Mutations in a minibinder against an archaeal nicotinamide-nucleotide adenylyltransferase

The binding site on this archaeal nicotinamide-nucleotide adenylyltransferase combines a small nonpolar patch on a helix with loops rich in polar and charged groups. A binder must cover the patch while compensating for the water it strips from those groups. All structures and changes in binding described here are computed, with no experimental measurement.

Target sequence: MAEKEGSARLPALLVGRFQPFHKGHLFMVRRILEDFDSIIIGIGSAQYSHAPRNPYASSERQNMIGRALEEEHIHSYDIIAIEDVGTHSKWVPHVESILPEFDVVFSNDPLTIRLFREKGYEVRELPLERREEYSGTEVRRRIASGEDWEQLVPKAVADYIKEIDGIRRIEETNELEGGQS

Starting binder, 68 residues: MKLTKEERLEIAREAAREIAERFGKEGFEKDKDLLKESFLNHYANNPITEEEAKEFFEEVYEEIKKEN

Backbone model:
């Protein structure tokens, strides 16, 4: 090819915690794939589980994402776990050591945006409709209170959360913190 | 072998300071709520409580405000 589109050969990178994967995340994946042939979904803070802000394990989050994307007939993806490292200056080199090459990074988190830009990456934000409702925090809050959380996540994710007794997971982690209950 | 709670607290405090230094006063004020949530998502995990992590973040934020 005499000319090349900027993202046609390399995947985009979407980084998030996905606690859990929700419809806002799915909208971002679909929007990105309008401009890119494939996507890497990087699961951040992969070492944490069974905590109020991080109730689900990396493997559980990977299952949620995989089932949701397959339900939507999205096949051009990789899901890769990324653990936190000790200092922020080492985080992007850490990402580079474990992921294949990627083009544009998508994130709405200002720290993530800053860290990737410092290393020379193009980083784009994706505005989200109804961002207060389509957030991991709101999904987890509704699970804990018994409100209707299933409408905020893909059906495959709701089914998987019930399959792994994931409602109890959130109740247990909230009891340990003595937290917002 | 395993980090003590005190060692984890020091790591979290240093991480909050790195954020403050990286963004400076104006950047921190612009995105304070988002930066706080990002910090809490990473550092308010056992053995560090939500309240302890919030206190570290606010302490560092007050320090950055004084520098200018």
């Amino acid at each position: 090819m005499a000319e090349k589109e900027g993202s046609a050969r390399l995947p985009a990178l979407l980084v998030g915690r996905f606690q859990p994967f929700h419809k806002g995340h799915l909208f971002m994946v679909r929007r990105i794939l309008e401009d890119f042939d494939s996507i890497i979904i990087g699961i951040g803070s992969a070492q944490y589980s069974h905590a109020p802000r991080n109730p689900y394990a990396s493997s559980e989050r990977q299952n949620m994402i995989g089932r949701a994307l397959e339900e939507e007939h999205i096949h051009s993806y990789d899901i890769i776990a990324i653990e936190d490292v000790g200092t922020h200056s080492k985080w992007v080199p850490h990402v580079e050591s474990i992921l294949p090459e990627f083009d544009v990074v998508f994130s709405n988190d200002p720290l993530t945006i800053r860290l990737f830009r410092e290393k020379g990456y193009e980083v784009r934000e994706l505005p989200l409709e109804r961002r207060e409702e389509y957030s991991g925090t709101e999904v987890r809050r509704r699970i804990a209170s018994g409100e209707d959380w299933e409408q905020l996540v893909p059906k495959a994710v709701a089914d998987y959360i019930k399959e792994i007794d994931g409602i109890r997971r959130i109740e247990e982690t909230n009891e340990l913190e003595g937290g917002q209950s | 072998m395993k980090l003590t709670k005190e060692e984890r607290l020091e790591i979290a405090r240093e991480a909050a300071r790195e954020i403050a230094e990286r963004f400076g006063k104006e950047g921190f004020e612009k995105d304070k709520d988002l930066l706080k949530e990002s910090f809490l998502n990473h550092y308010a995990n056992n053995p560090i409580t939500e309240e302890e992590a919030k206190e570290f973040f606010e302490e560092v934020y007050e320090e950055i405000k004084k520098e200018n």

The binder has three helices and presents mainly the first two to the target. Each trial modifies the best design so far, called the reference, and is compared with it. Mutations always refer to the binder.

Trial 1. R22Y+S38V alters both contacting helices. Arg22, in helix 1, rests against target Arg114 and Leu115 and forms a salt bridge with Glu118, while Ser38, in helix 2, hydrogen-bonds to target Asp109. Predicted binding is much weaker, and the variant cannot be placed reliably. Tyrosine lacks the positive charge and valine the hydroxyl, so either target carboxylate may be left without a partner.

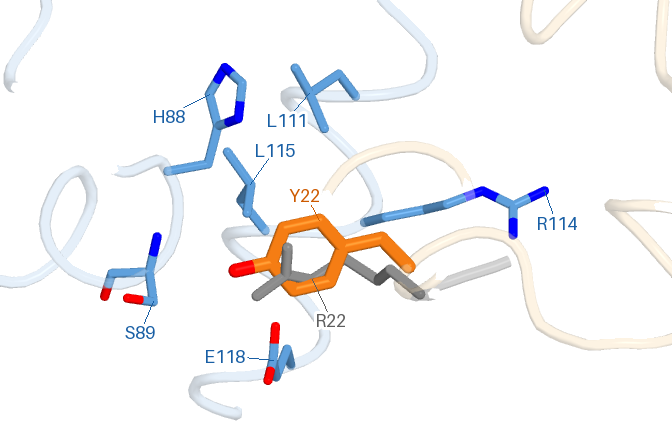
R22Y near target Arg114, Leu115 and Glu118, with the old side chain gray, the new one orange and target residues blue. Throughout, dashed lines are the polar contacts of just the one model drawn; a bond that most other predictions lack is treated as absent in the text.

Trial 2. A15G+L34K changes Ala15 in helix 1, which grazes target His88, and Leu34 in helix 2, which lies against target Pro110. The variant is expected to be a stronger binder and becomes the reference. Gly15 remains marginal, Lys34 still meets the proline, plausibly through its methylene groups, and binder Asp31 loses contact with it. These contacts do not explain the gain.

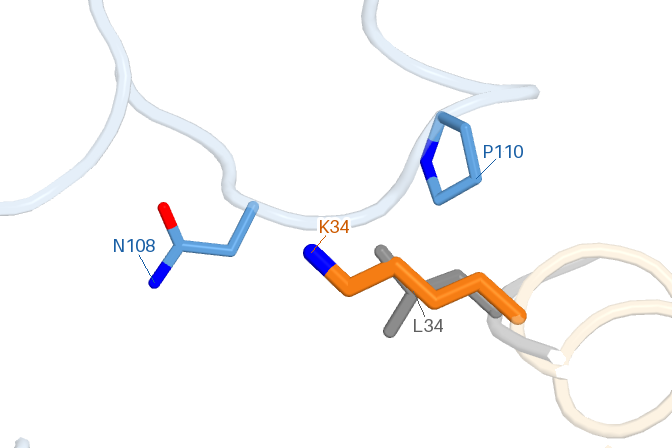
L34K beside target Asn108 and Pro110.

Trial 3. E18D+R22Y shortens Glu18 in helix 1, which touches target Thr87 and hydrogen-bonds to the backbone and side chain of His88. It also removes Arg22 from its pairing with target Glu118. By the model, this variant is far less likely to bind, and its position is uncertain. Aspartate may not reach His88, although R22Y, shared with trial 1, could suffice to explain the loss.

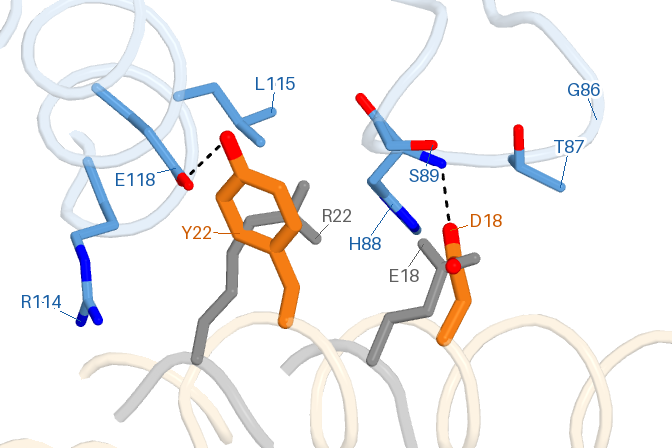
E18D and R22Y with target Thr87, His88, Arg114 and Glu118.

Trial 4. I11A+L40K replaces Ile11 in helix 1, in faint contact with target Gly86, and Leu40 in helix 2, which leans on target Arg53. The pair is predicted to be strongly deleterious, with no dependable binding geometry. A lysine beside Arg53 would bring like charges together, a plausible cause that cannot be separated from the effect of shrinking Ile11.

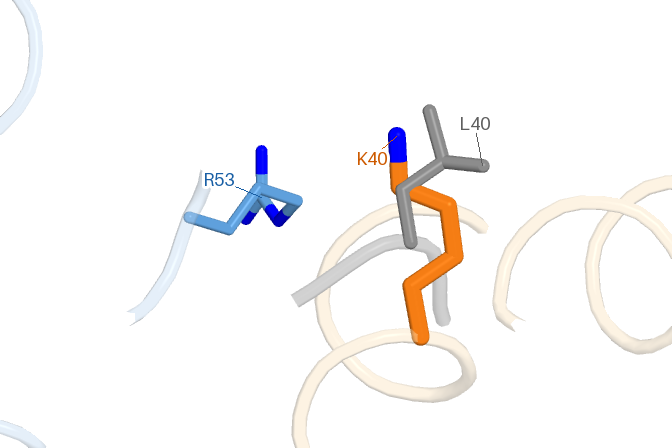
L40K next to target Arg53.

Trial 5. I11E+F28M revisits Ile11, at the edge of target Gly86, and changes Phe28 in helix 2, which has no persistent target contact. Predicted binding is stronger, and both mutations enter the reference. Glu11 settles against Gly86, while Met28 stays clear of the target. Binder Arg8 gains a hydrogen bond to the Gly86 backbone, and Glu14 and Ser38 now meet target Thr87 and Leu111, respectively. A closer fit of helix 1 may outweigh the contacts lost by binder Leu35 and Asn41.

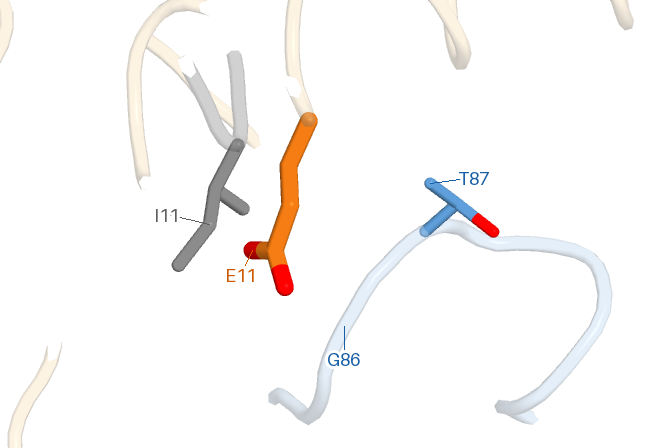
I11E beside target Gly86 and Thr87.

Trial 6. In R8L+G15A+K34E+N45Q, the outgoing Arg8 hydrogen-bonds to the target Gly86 backbone, and the Gly15 backbone bonds to target His88. Lys34 touches target Pro110, and Asn45, in the loop after helix 2, contacts target Tyr48 and hydrogen-bonds to Asn54. The variant is expected to be a weaker binder. Glu34 and Gln45 keep the proline and tyrosine contacts, but the hydrogen bonds from positions 8, 15 and 45 disappear. Their combined loss may matter, despite new bonds from binder Asn41 and His42.

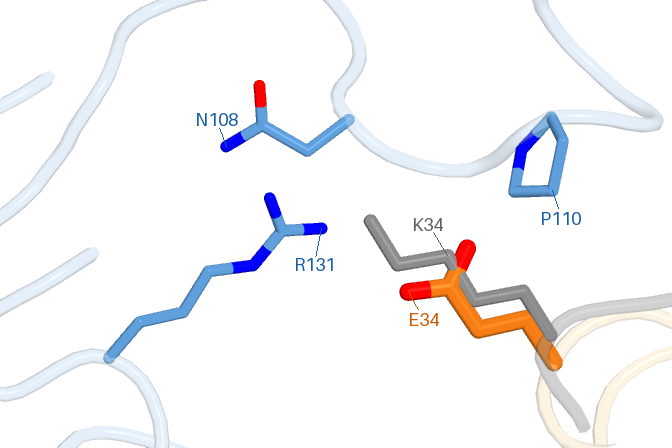
K34E with target Asn108, Pro110 and Arg131.

Trial 7. E14D+E18L changes two helix 1 glutamates: Glu14 rests on target Thr87, and Glu18 hydrogen-bonds to it in the current reference. Predicted binding is far weaker. Asp14 loses steady contact, and Leu18 lies against target His88 but has no side-chain group for hydrogen bonding. Binder Ile19 and Arg22 also lose contacts, suggesting that helix 1 seats less well.

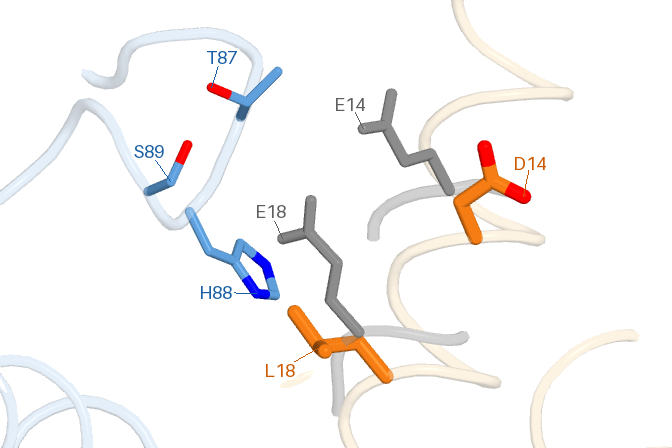
E14D and E18L near target Thr87, His88 and Ser89.

Trial 8. E14L+E18H+Y43T+A44E replaces the same glutamates at target Thr87. It also changes Tyr43 in helix 2, which touches and hydrogen-bonds to target His88, and the loop residue Ala44, which brushes target Arg53. The combination is predicted to be highly deleterious, and no reliable complex emerges. Disturbing several partners of Thr87 and His88 at once is a likely cause.

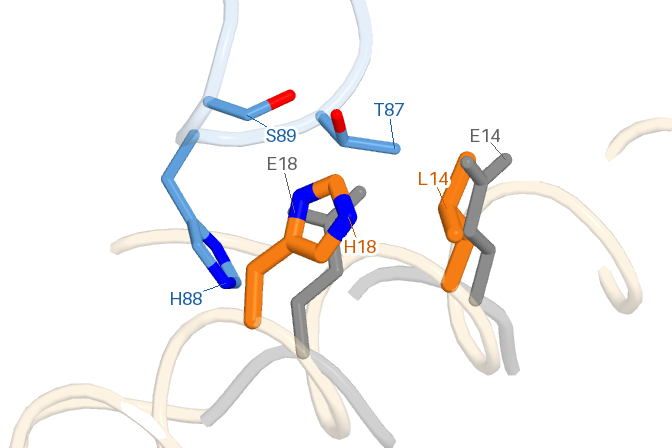
E14L and E18H overlaid on the reference pose, with target Thr87, His88 and Ser89.

Trial 9. R8M+E14M substitutes methionine for Arg8, bonded to the target Gly86 backbone, and for Glu14, which contacts target Thr87. The model makes this variant less likely to bind. Met8 only skims target Tyr48, Met14 only skims Thr87, and binder His42 loses its bond to Gly86. The methionines appear to give up interactions along this polar loop without burying much surface in return.

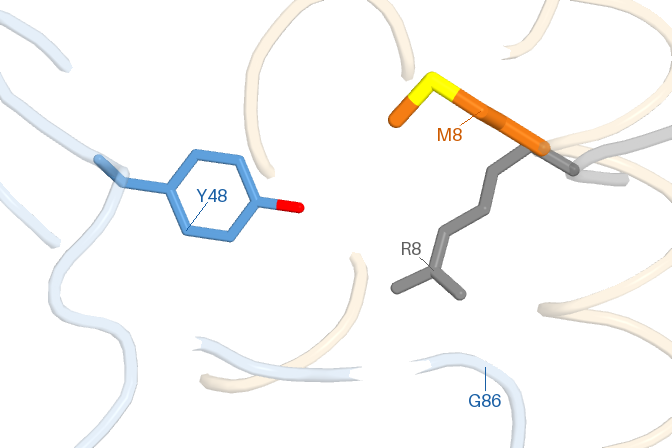
R8M with target Tyr48 and Gly86.

Trial 10. H42Y+N45F places larger rings around the end of helix 2. His42 touches target Asp84 and bonds to the Gly86 backbone, while Asn45 touches target Tyr48 and bonds to Asn54. The change is predicted to be neutral, so the reference stays. Tyr42 contacts target Asp84, Thr87, His88 and Trp91 and hydrogen-bonds to the Val85 backbone, and Phe45 retains Tyr48. The wider coverage may merely offset the lost bonds to Gly86 and Asn54.

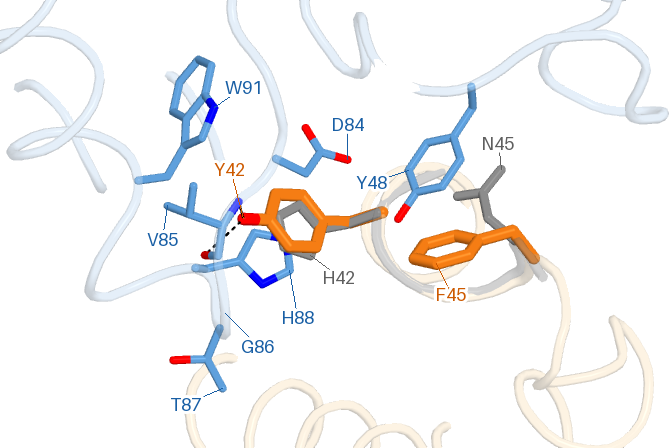
H42Y and N45F among target Tyr48, Asp84, Val85, Thr87, His88 and Trp91.

Trial 11. E37L+E50L replaces Glu37 in helix 2 and Glu50 in helix 3. Both form salt bridges with target Arg53, and Glu50 also lies near the like-charged target Glu177. The variant is expected to be a much weaker binder and has no well-defined placement. Leaving Arg53 without its counter-charges probably costs more than any relief of repulsion near Glu177.

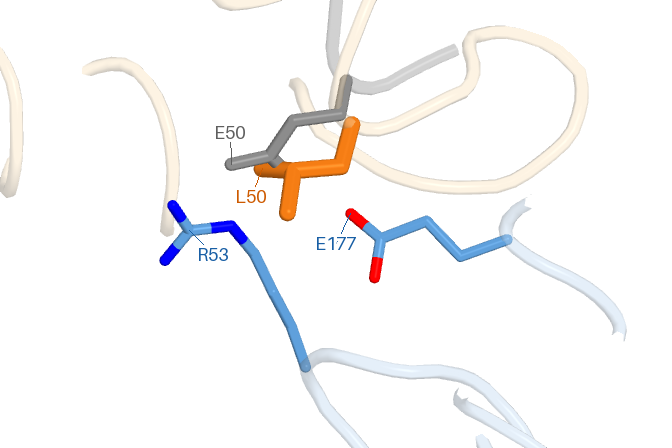
E50L overlaid on the reference pose, with target Arg53 and Glu177.

Trial 12. R8L+L9E+E37D+F56I changes Arg8, bonded to target Gly86, and Glu37, paired with target Arg53. Leu9 in helix 1 and Phe56 in helix 3 make no lasting target contact. The set is predicted to be beneficial, and all four mutations are carried forward. Asp37 keeps the salt bridge, while the other new residues stay off the target. Binder Glu11 and Glu14 lose their contacts, but Leu35, Asn41 and His42 regain interactions with target Pro110, Asn54 and Ser45, respectively. Helix 2 may fit better, though similar gains accompanied weaker predicted binding in trial 6. The Arg8 bond is apparently dispensable in this combination.

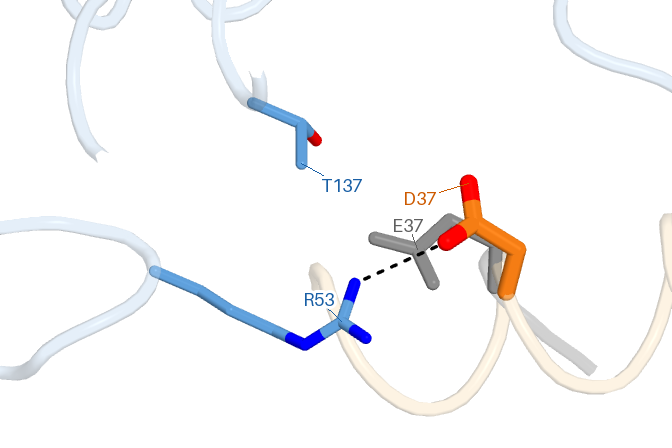
E37D beside target Arg53 and Thr137.

Trial 13. E18R+L35F reverses the charge of Glu18, again hydrogen-bonded to target His88, and enlarges Leu35 in helix 2, which rests on target Pro110. Predicted binding is much weaker. The binder shifts, and Arg18, still bonded to His88, forms a salt bridge with target Glu118 while approaching the like-charged Arg114. Phe35 loses steady contact, and binder Ile19 and Arg22 give up interactions. The new salt bridge seems to come at the expense of the overall fit.

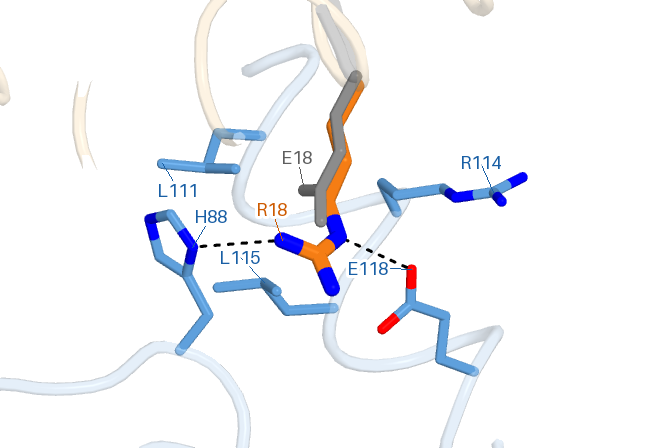
E18R with target His88, Leu111, Arg114, Leu115 and Glu118, the reference binder overlaid on the variant's pose.

Trial 14. E18K+R22W+N45W+N46L replaces Glu18 at target His88 and Arg22 at target Glu118. In the binder's loop, it removes Asn45, bonded to target Asn54, and Asn46, bonded to the target His50 backbone. This variant is far less likely to bind, by the model. In a shifted pose, Lys18 and Leu46 lack steady contacts, and Trp45 just reaches target Tyr48. Trp22 still covers target Arg114 and Leu115 but cannot form the salt bridge, suggesting that bulk poorly replaces these polar interactions.

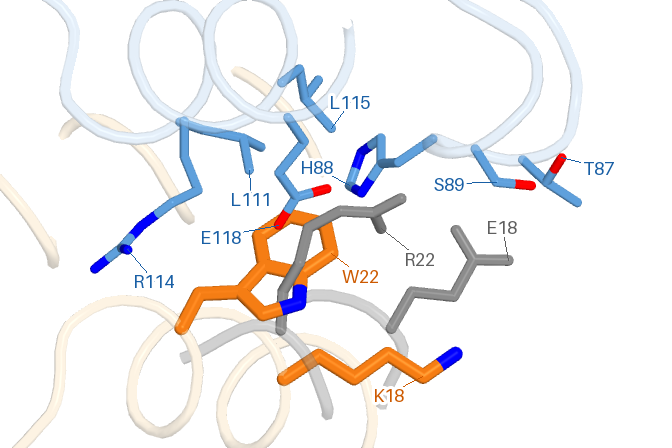
E18K and R22W with target His88, Arg114, Leu115 and Glu118.

Trial 15. G24A+Y43H changes Gly24, which lies in the loop after helix 1 without regular target contact, and Tyr43, which hydrogen-bonds to target His88. The pair is predicted to be strongly deleterious. His43 makes only glancing contact with His88, probably because it is shorter, and binder Arg22 loses its hold on target Arg114 and Leu115. Ala24 stays off the target but might strain a turn that positions Arg22.

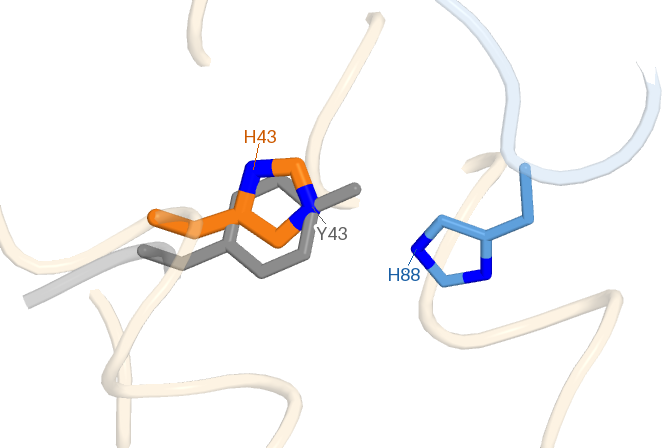
Y43H beside target His88.

Trial 16. L8A+Y43H again replaces the tyrosine bonded to target His88, this time with Leu8, which has no consistent target contact. Predicted binding is weaker. Ala8 remains clear of the target, and His43 again fails to make the bond. Binder Glu18 and Ile19 also lose interactions with His88, and Asn46 with target His50. Y43H is the likely shared liability in this trial and the previous one, although it is never tested alone.

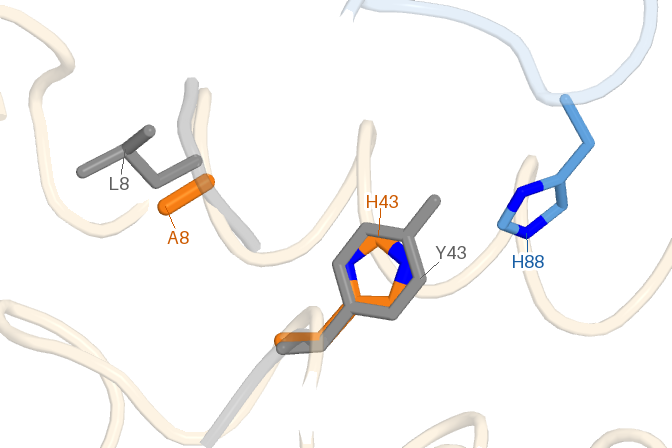
L8A and Y43H, with target His88.

Trial 17. D37N+N41R changes two helix 2 partners of target Arg53. Asp37 forms a salt bridge with it, and Asn41 hydrogen-bonds to it and to target Arg17 and Asn54. The variant is expected to be a far weaker binder. Asn37 scarcely contacts Arg53, while Arg41 lies against Arg17 and pairs with target Asp109. Binder His42 loses its bonds to target Ser45 and Asp84. The new salt bridge apparently cannot repay the broken network and the added positive charge among arginines.

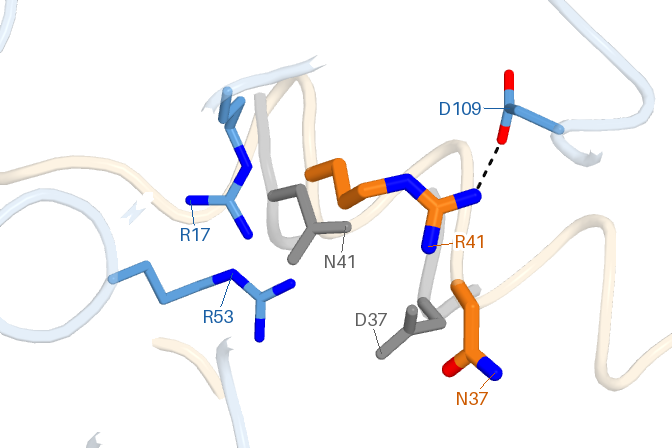
D37N and N41R with target Arg17, Arg53 and Asp109.

Trial 18. R22H+L35M+N41I+P47K replaces Arg22 at target Glu118, Leu35 at target Pro110 and Asn41 at target Arg17 and Arg53. The loop residue Pro47 has no stable target contact. Predicted binding is much weaker, and the binder's placement is unresolved. Histidine is short and mostly uncharged, and the isoleucine side chain cannot hydrogen-bond, so polar anchors on both helices are probably lost together.

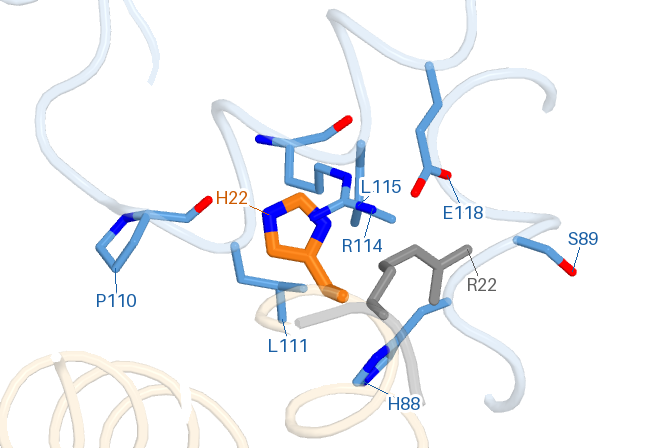
R22H overlaid on the reference pose, with target Arg114, Leu115 and Glu118.

The best design is the reference from trial 12, carrying R8L+L9E+I11E+A15G+F28M+L34K+E37D+F56I. It is expected to be a much stronger binder than the start, and its interface is modelled with confidence. Only Asp37 among its new residues makes a substantial target contact, so the gain may be largely indirect.

Final binder: MKLTKEELEEEAREGAREIAERFGKEGMEKDKDKLKDSFLNHYANNPITEEEAKEIFEEVYEEIKKEN

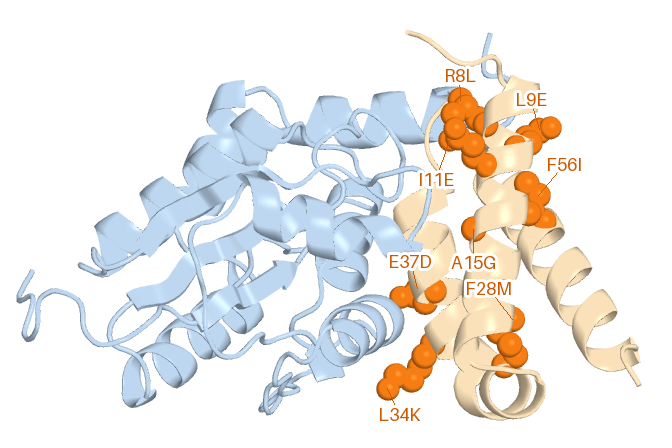
The final complex, with the target pale blue, the binder pale orange and side chains that differ from the start as orange spheres.

The predictions favor keeping the polar anchors, although mutations were always tested in groups and individual roles are inferred. Target His88 is best served by glutamate at binder position 18 and tyrosine at 43, and target Glu118 by arginine at 22. Target Arg53 calls for acids at 37 and 50, with leucine alongside at 40. Binder Asn41 bridges target Arg17, Arg53 and Asn54, while Ser38 supplies a hydroxyl to target Asp109. Binder Ile19, Phe23 and Leu35 provide nonpolar cover for target Pro110 and Leu111. Binder His42, Asn45 and Asn46 hydrogen-bond to the target's loops, though larger aromatics at 42 and 45 are tolerated together.

The predictions disfavor adding positive charge near target Arg17 and Arg53, removing the acids beside Arg53, shortening or recharging the partners of His88, and replacing binder Arg22 with a ring. They leave the most room for change at the binder's periphery, provided these anchors stay in place.